Substitutions in a minibinder against a Fusobacterium DUF4402 protein

The target was a DUF4402 domain-containing protein from Fusobacterium.

Target sequence: MKKILKICSLLFTISTLSLALESYVSTTDEEVEARLKISATVVEDVSVETQSVEFGSVVSGVERSNPKVDGKINITGEIGRGVTIAINHNGNRIDMADNSKQVELKNSKDEKLEGISYYPEFSSGIEKKKITGNKFILNGRTATMNVGGKLVVPKTINTGNYTTNMAIRVYYN

Starting binder sequence: SKEPIRILLQFERVNDPNTTDSEVVEVDGDTPDDEIKALAQVHGKENLEKVKAKHGGDWVFSAFFLQ

A model of the two together, with the target as the first chain:
Amino acid sequence: MKKILKICSLLFTISTLSLALESYVSTTDEEVEARLKISATVVEDVSVETQSVEFGSVVSGVERSNPKVDGKINITGEIGRGVTIAINHNGNRIDMADNSKQVELKNSKDEKLEGISYYPEFSSGIEKKKITGNKFILNGRTATMNVGGKLVVPKTINTGNYTTNMAIRVYYN
Amino acid sequence: SKEPIRILLQFERVNDPNTTDSEVVEVDGDTPDDEIKALAQVHGKENLEKVKAKHGGDWVFSAFFLQ
Repeated sequence: MKKILKICSLLFTISTLSLALESYVSTTDEEVEARLKISATVVEDVSVETQSVEFGSVVSGVERSNPKVDGKINITGEIGRGVTIAINHNGNRIDMADNSKQVELKNSKDEKLEGISYYPEFSSGIEKKKITGNKFILNGRTATMNVGGKLVVPKTINTGNYTTNMAIRVYYN
Repeated sequence: SKEPIRILLQFERVNDPNTTDSEVVEVDGDTPDDEIKALAQVHGKENLEKVKAKHGGDWVFSAFFLQ
């Protein structure tokens, strides 16, 4: 007959040693002890999905107050967390409250050609209520922004496809 | 005198995230940051019931934007 050794008591004592942040000074003359806390908080990833802004076909000299199809920015993350969105074009920050700064669309075949002026506007819901700040709090898992705004086509411009991209970064506060 | 702080409340229809509604509320311009979150929750809860009554179906208070 053989005895079975219990290893569970060793694991049990290890878990109890992970308690409270404390600072100790050793009572022995030969050593000094201090404790360094190591901690991490695991959070859900924040992510972003986009849909393109589309103005469709336009003629020279035209001004469009709205896209044919609004763009979308969908942000998913941890409920209760504050999020910052940063939107940049060619390394320059887009101020969501300032609709006076252009974003230039370039001819896809020749970027030296004169471009088209786009003035982005960010909004929420079917009534397109303006979003002017770049900070929000997730109360569900998702926040959504419509991307619209004005297009101003020069009176003399080459035909072709005109595009650009905005860089969207999101991060927890 | 400080301008009021504007908060945009966003609601989405359950199981149809492309269907959203929003409301803008104002709070006192002197409101501390920690109170802004609490007030946004109160306004979100109240306006969620209005959104449900207006449209029918299930909705959630999905986010709020600081303006």

None of these binders was made or tested, so all structures and effects on binding are predictions.

1. Glu12Gln/Lys37Ile/Lys45Ala was applied to the starting binder, the initial reference. Glu12, on strand 1, grazed target Thr142; on the helix, Lys37 rested against target Ile137 and Lys45 had no lasting contact. The variant ranked better and became the reference. Gln12 hydrogen-bonded to target Thr144 and the Thr142 backbone, and binder loop residues Pro17 and Asn18 gained contacts, although binder Leu66 slipped off target Ile137. Ile37 kept the lysine's packing and Ala45 stayed clear, making the neutral amide at 12 a plausible, unproven cause.

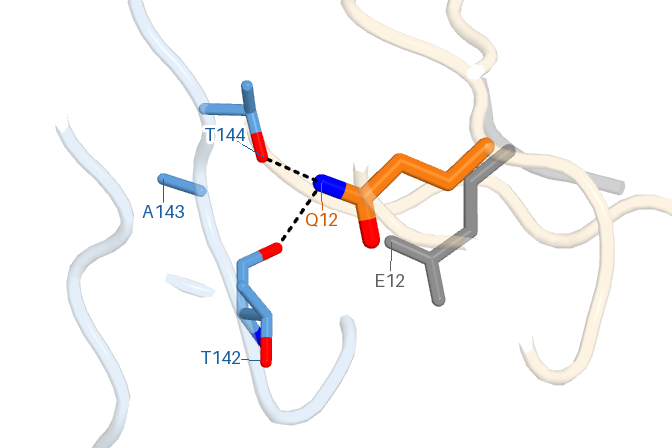
Glu12Gln beside target Thr142, Ala143 and Thr144, with the old side chain gray, the new one orange and target residues blue. Each close-up shows one of several predicted models, with close polar atoms joined by dashes; the description keeps to bonds found in a majority of the models.

2. Asp21His/Ala63Met changed a strand 2 aspartate that skimmed target Ser124 and Gly125, and a strand 3 alanine seated against target Ala143. Predicted affinity fell sharply. His21 reached target Ile126 and Glu127, and Met63 added contact with target Phe136, but binder Pro17 and Thr20 lost their packing on target Thr142 and Thr144. The longer methionine may have crowded a site suited to a methyl group.

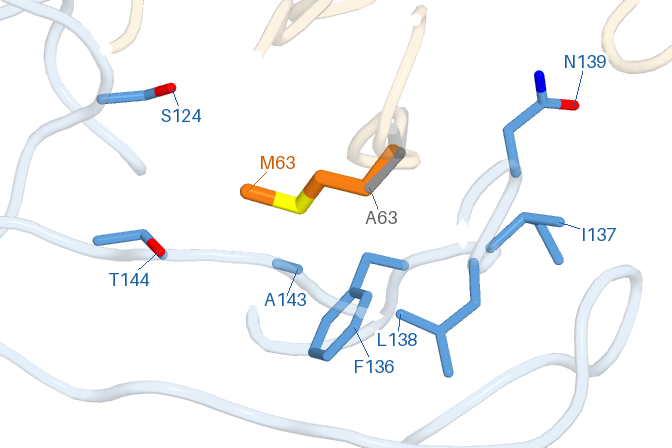
Ala63Met among target residues including Phe136 and Ala143.

3. Leu66His/Gln67His altered the end of strand 3, where Leu66 paired its backbone with target Lys135 and Gln67 hydrogen-bonded to the backbone of target Lys130 and Thr132. The result was a large predicted loss. His66 preserved the pairing, whereas His67 only brushed target Thr132 and Gly133. Rigid imidazole rings may have fitted this end poorly, though the two effects could not be separated.

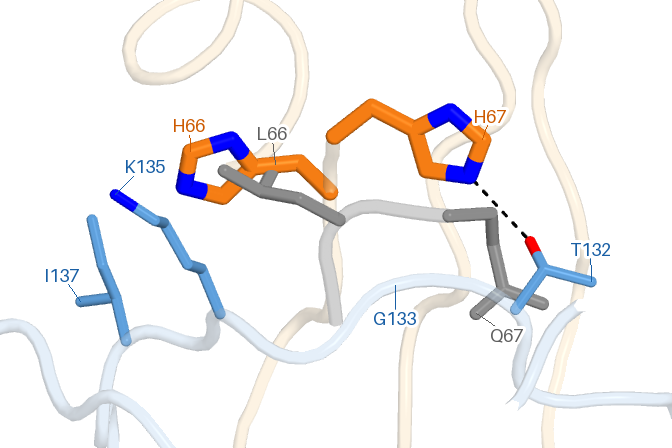
Leu66His/Gln67His near target Thr132, Gly133, Lys135 and Ile137, with the old binder superimposed on the new pose.

4. Gln10Arg/Phe65Ile replaced a strand 1 glutamine that linked target Ser124 to the Thr144 backbone, and a strand 3 ring nestled against target Ile131, Phe136 and Met145. This variant ranked far worse. It could not be placed reliably on the target, so its contacts were unknown. Arginine may have been too long for the polar site, or isoleucine too small for the hydrophobic one.

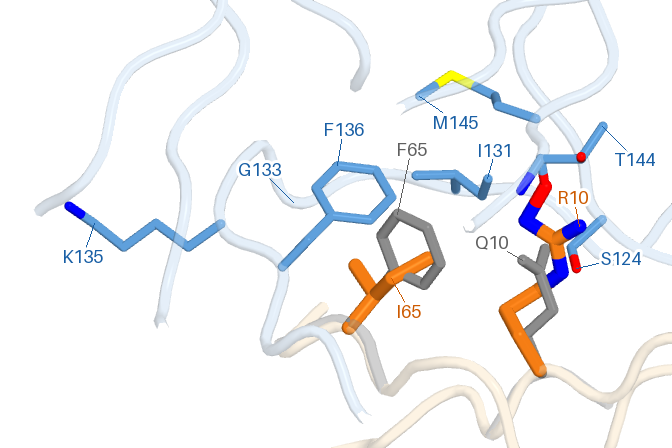
Gln10Arg/Phe65Ile with target Ser124, Ile131, Phe136, Thr144 and Met145.

5. Gln10Glu/Ser62Ala changed the same glutamine and a strand 3 serine whose backbone paired with target Asn139 and Gly140. The variant came out ahead in the prediction and became the reference. Both new residues kept their predecessors' contacts. Binder Leu66 regained target Ile137 as binder Ile37 left it, and binder Phe61 lost a backbone bond to target Gly140. These shifts did not clearly explain the gain; alanine may simply have been easier to bury than a hydroxyl group.

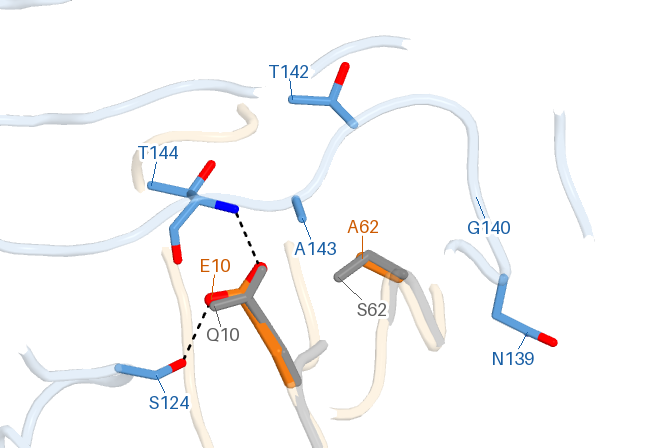
Gln10Glu/Ser62Ala beside target Ser124, Asn139, Gly140 and Thr144.

6. In Thr20Ser/Phe65Ile, the old strand 2 threonine had bonded to the backbone of target Gly125 and Ile126 and touched target Thr144, while the phenylalanine had covered target Ile131, Phe136 and Met145. The pair underperformed badly in silico. Ser20 kept only the backbone pairing with Ile126, and Ile65 touched target Gly133 but no longer Met145. Both smaller side chains gave up packing, which probably contributed to the loss.

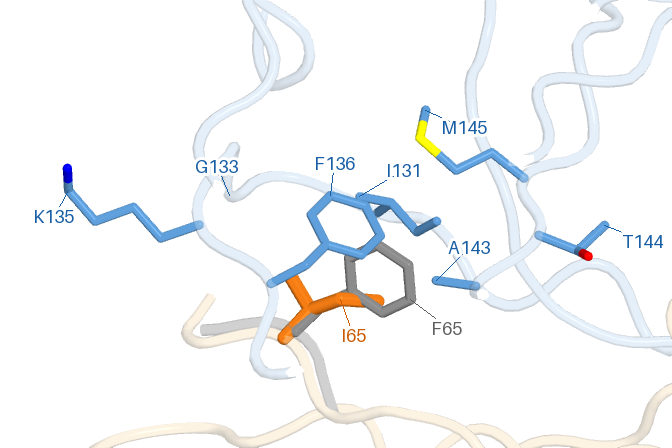
Phe65Ile with target Ile131, Gly133, Phe136 and Met145.

7. Glu10Ser/Gln67Asp shortened two hydrogen-bonding side chains, one spanning target Ser124 and Thr144, the other reaching the backbone of target Lys130 and Thr132. Predicted affinity fell. Ser10 bonded only to Ser124 and Asp67 only to Thr132, and binder Ala63 lost contact with target Ala143. The shorter residues apparently lacked the reach to bridge their former partners.

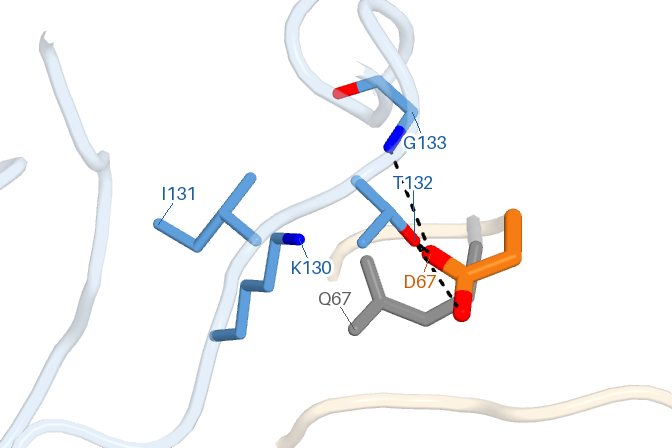
Gln67Asp beside the target loop from Lys130 to Gly133.

8. Glu10Gln/Gln12Glu swapped the acid and amide on strand 1, where Glu10 bonded to target Ser124 and Thr144, and Gln12 to target Thr144 and the Thr142 backbone. The variant came out far behind in the prediction. Gln10 kept the glutamate's contacts, but Glu12 bonded only to the Thr142 side chain, and binder Pro17 disengaged. Unlike glutamine, charged glutamate cannot donate a side-chain hydrogen bond, a possible handicap at position 12.

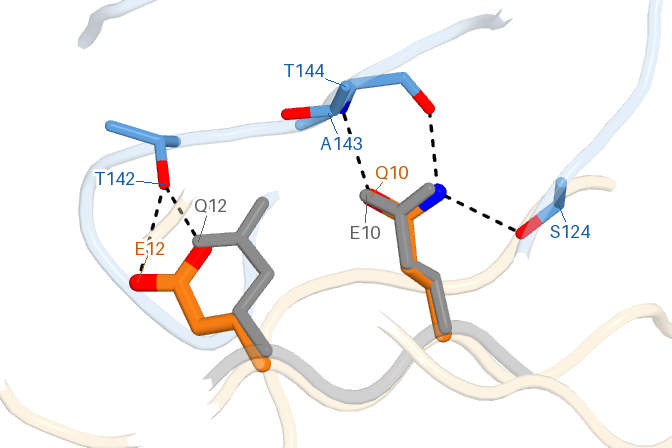
Glu10Gln/Gln12Glu with target Ser124, Thr142, Ala143 and Thr144.

9. Ser22Leu/Ala62Ile/Leu66His spanned strands 2 and 3. Ser22 had hydrogen-bonded to target Ser124 and Lys129, Ala62 had paired with target Asn139 and Gly140, and Leu66 had paired with target Lys135 while leaning on Ile137. A large predicted loss followed, and no dependable model of the complex emerged. Branched side chains at 22 and 62 may have held the backbones apart, although His66 could also have contributed.

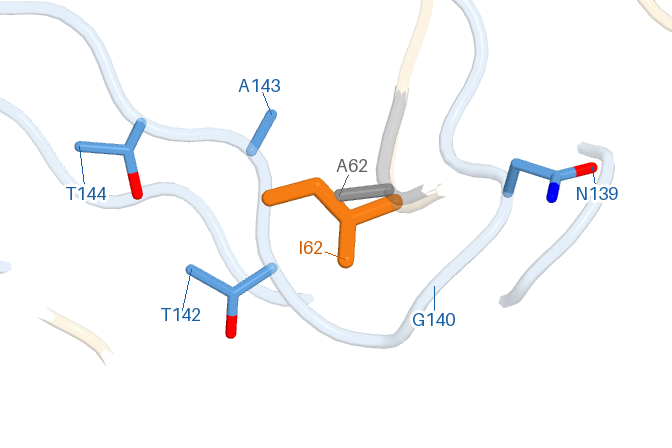
Ala62Ile near target Asn139, Gly140 and Thr142.

10. Gln12Tyr/Ala62Ser/Phe65Gln replaced the amide bonded to target Thr142 and Thr144, the alanine paired with target Asn139 and Gly140, and the ring on the target's hydrophobic patch. It ranked far worse than the reference. Tyr12 merely lay against Thr142, while Ser62 added a bond to that residue's backbone. Gln65 bonded to the backbone of target Gly133 and Lys135 but left Ile131 and Met145. The new polar contacts probably could not offset the lost hydrophobic burial and Gln12 bonds.

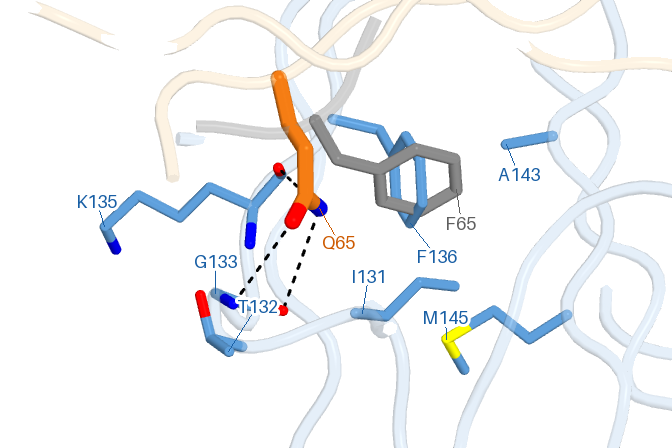
Phe65Gln among target Ile131, Gly133, Lys135, Phe136 and Met145.

11. Glu23Tyr/Phe64Tyr changed a strand 2 glutamate salt-bridged to target Lys129 and a strand 3 phenylalanine that met target Ile137 through both backbone and side chain. Predicted affinity was essentially unchanged, and the reference was retained. Tyr23 scarcely reached Lys129, while Tyr64 behaved like phenylalanine. The salt bridge thus seemed to be worth little, as is common for ion pairs exposed to water.

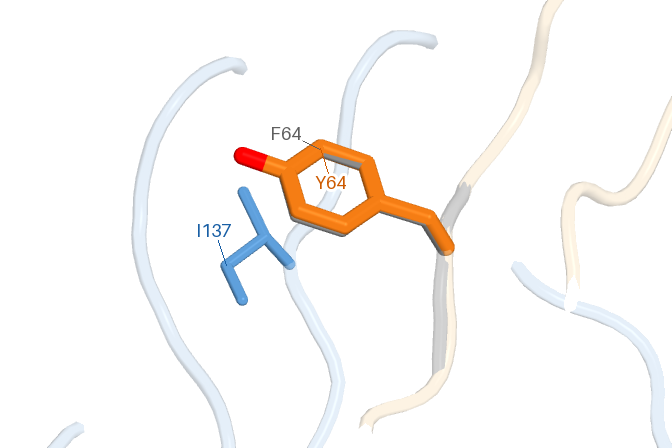
Phe64Tyr beside target Ile137.

12. Ser22Trp/Glu23Val replaced the serine tucked against target Ser124 and its neighbor, the ionic partner of target Lys129. Predicted affinity dropped steeply, and the binder's position became uncertain. Because variant 11 had tolerated losing the salt bridge, tryptophan was the likelier cause, its large ring being a poor substitute for a small hydroxyl bonded to the target backbone.

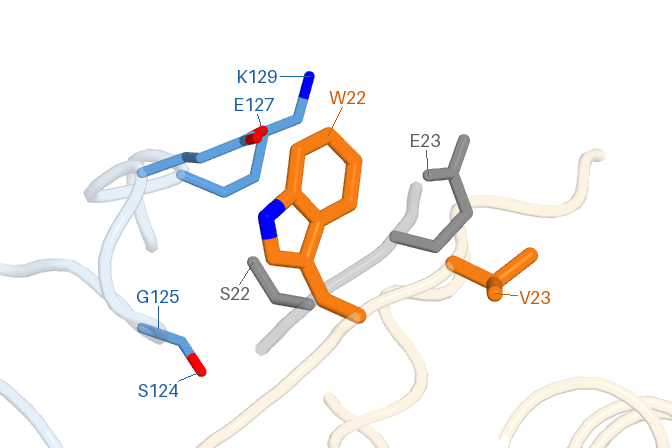
Ser22Trp/Glu23Val with target Ser124, Gly125, Glu127 and Lys129.

13. Thr20Met/Gln67Glu altered the threonine contacting target Gly125, Ile126 and Thr144, and the glutamine bonded to target Lys130 and Thr132. The variant ranked about level and was not carried forward. Met20 lost the Gly125 bond but kept the Ile126 pairing and, unlike serine in variant 6, the Thr144 packing. Glu67 made only glancing contact, while binder Arg6 took up a bond to the Lys130 backbone. Either that compensated, or the terminal glutamine mattered little.

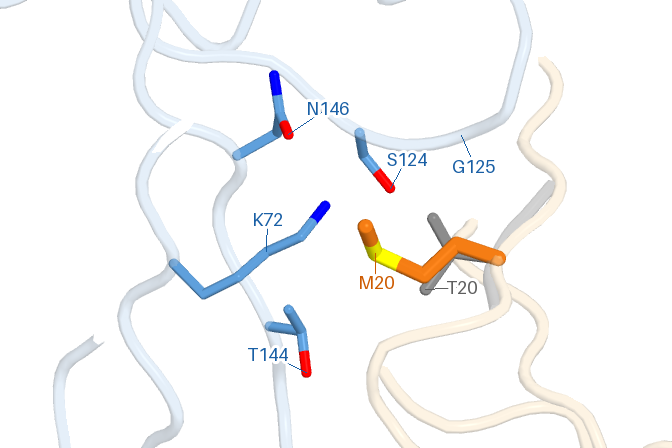
Thr20Met near target Lys72, Gly125 and Thr144.

14. Glu10Pro/Phe64His/Gln67Lys removed the bridge between target Ser124 and Thr144, the phenyl ring on target Ile137, and the amide bonded to target Lys130 and Thr132. The variant underperformed severely in silico and yielded no trustworthy binding geometry. Proline lacks a backbone amide hydrogen and may have distorted strand 1, but its effect was not isolated.

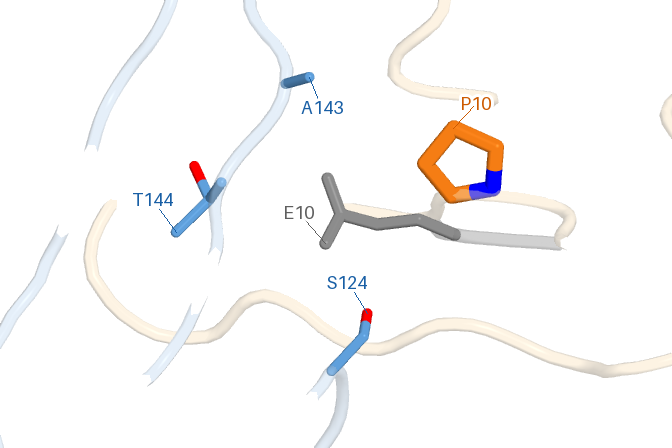
Glu10Pro with target Ser124, Ala143 and Thr144, the variant superimposed on the earlier design's pose.

15. Glu10His/Ala62Ser/Phe64Tyr changed the residues facing target Ser124 and Thr144, Asn139 and Gly140, and Ile137, respectively. The predicted loss was large. All three largely preserved the old contacts, but His10 shifted its packing from target Thr144 to Ala143, binder Gln12 rearranged its bonds, and binder Pro17 and Thr20 lost packing. Since Tyr64 had been tolerated in variant 11, the histidine ring or the restored hydroxyl at 62 was more probably responsible.

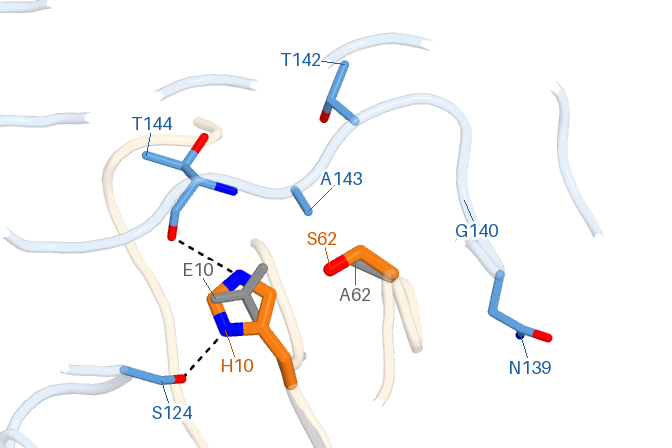
Glu10His/Ala62Ser beside target Ser124, Asn139, Gly140, Ala143 and Thr144.

16. Phe61Trp/Ala63Glu enlarged two strand 3 residues that had lain against target Asn139 and Ala143, respectively. The variant came out far behind in the prediction, with no reliable placement from which to read contacts. Together with variant 2, this suggested limited room at 63, where glutamate would also risk burying a charge. A contribution from tryptophan could not be excluded.

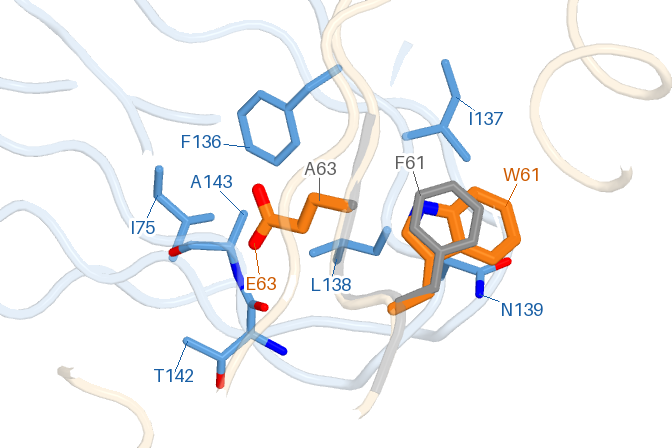
Phe61Trp/Ala63Glu near target Phe136, Asn139 and Ala143, the variant overlaid on the earlier design's pose.

17. Glu10Gln/Val24Ile/Ile37Lys involved the glutamate bonded to target Ser124 and Thr144, a strand 2 valine at the fringe of target Lys129, and a helix isoleucine without a persistent partner. The prediction showed no appreciable change, so the reference stood. Gln10 kept the same bonds, Ile24 pressed against Lys129, and Lys37 bonded to the backbone of target Gly80. Unless the substitutions offset one another, reach and hydrogen bonding mattered more than charge at 10, which pointed toward Ala62 in variant 5 and Glu12 in variant 8.

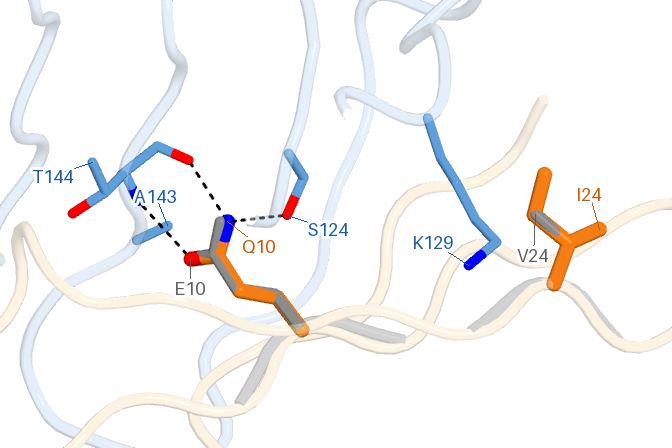
Glu10Gln/Val24Ile with target Ser124, Lys129, Ala143 and Thr144.

18. Asn18His/Phe61Asn/Phe64Leu replaced a loop asparagine contacting target Lys72 and Asn74, and the rings resting on target Asn139 and Ile137. The variant ranked worse. His18 made only marginal contact, and neighboring binder Pro17 let go of the target. Asn61 traded packing for a hydrogen bond to Asn139, while Leu64 still covered Ile137. Strand pairing survived, so the loosened loop or the missing rings may have accounted for the loss.

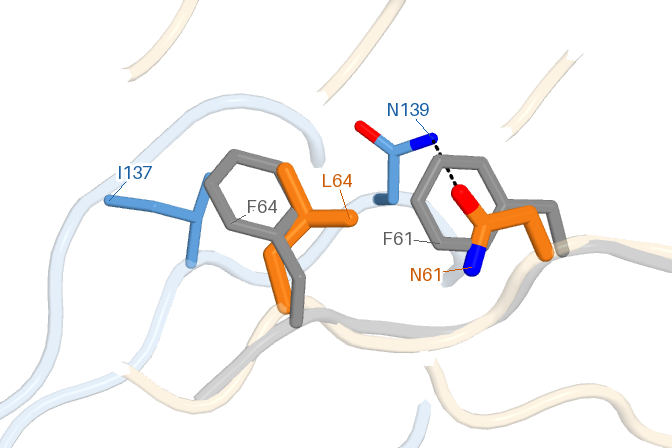
Phe61Asn/Phe64Leu beside target Ile137 and Asn139.

19. Asn18Gln/His55Gln/Leu66Arg changed the same loop asparagine, a helix histidine that brushed target Ile126, and the leucine lying on target Ile137. Predicted affinity fell a long way. Gln18 left target Lys72 and Asn74 for a bond to target Gln51, Gln55 settled against Ile126, and Arg66 kept only its backbone pairing with target Lys135. Binder Gln12 also lost its bond to target Thr144. The redirected loop contact and the loss of leucine packing were both plausible causes.

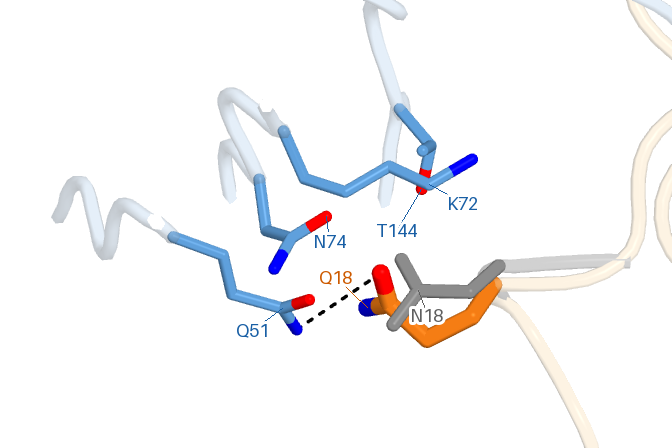
Asn18Gln with target Gln51, Lys72, Asn74 and Thr144.

The best design overall was variant 5, which carried Gln10Glu/Glu12Gln/Lys37Ile/Lys45Ala/Ser62Ala. It ranked far better than the starting binder, and its interface was predicted with confidence.

Final binder sequence: SKEPIRILLEFQRVNDPNTTDSEVVEVDGDTPDDEIIALAQVHGAENLEKVKAKHGGDWVFAAFFLQ

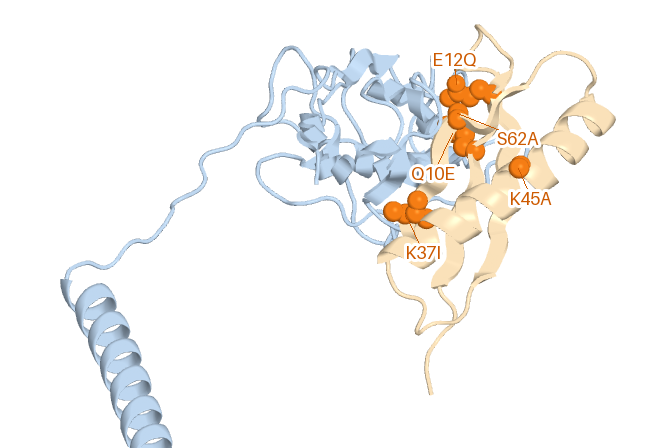
The whole final complex, with the target pale blue, the binder pale orange and side chains that differ from the start as orange spheres.

The predictions favored a binder whose strand 3 paired, through the backbones of residues 62, 64 and 66, with the target segment from Lys135 to Gly140. Along that strand they favored phenylalanine at 65 against target Ile131, Phe136 and Met145, alanine at 62 and 63, phenylalanine at 61, phenylalanine or tyrosine at 64, and leucine at 66. Around target Ser124, Thr142 and Thr144, they favored glutamate or glutamine at binder position 10, glutamine at 12, serine at 22, and threonine or methionine at 20, with the binder's Pro17 and Asn18 loop held against the target.

Because substitutions always came in groups, these preferences remained inferences. The Glu23 salt bridge and the Gln67 hydrogen bonds appeared replaceable. The predictions argued against added bulk at binder positions 22, 62 and 63, loss of the ring at 65, histidine or arginine at 66, an acid or a ring at 12, and side chains of a different length or shape at 10.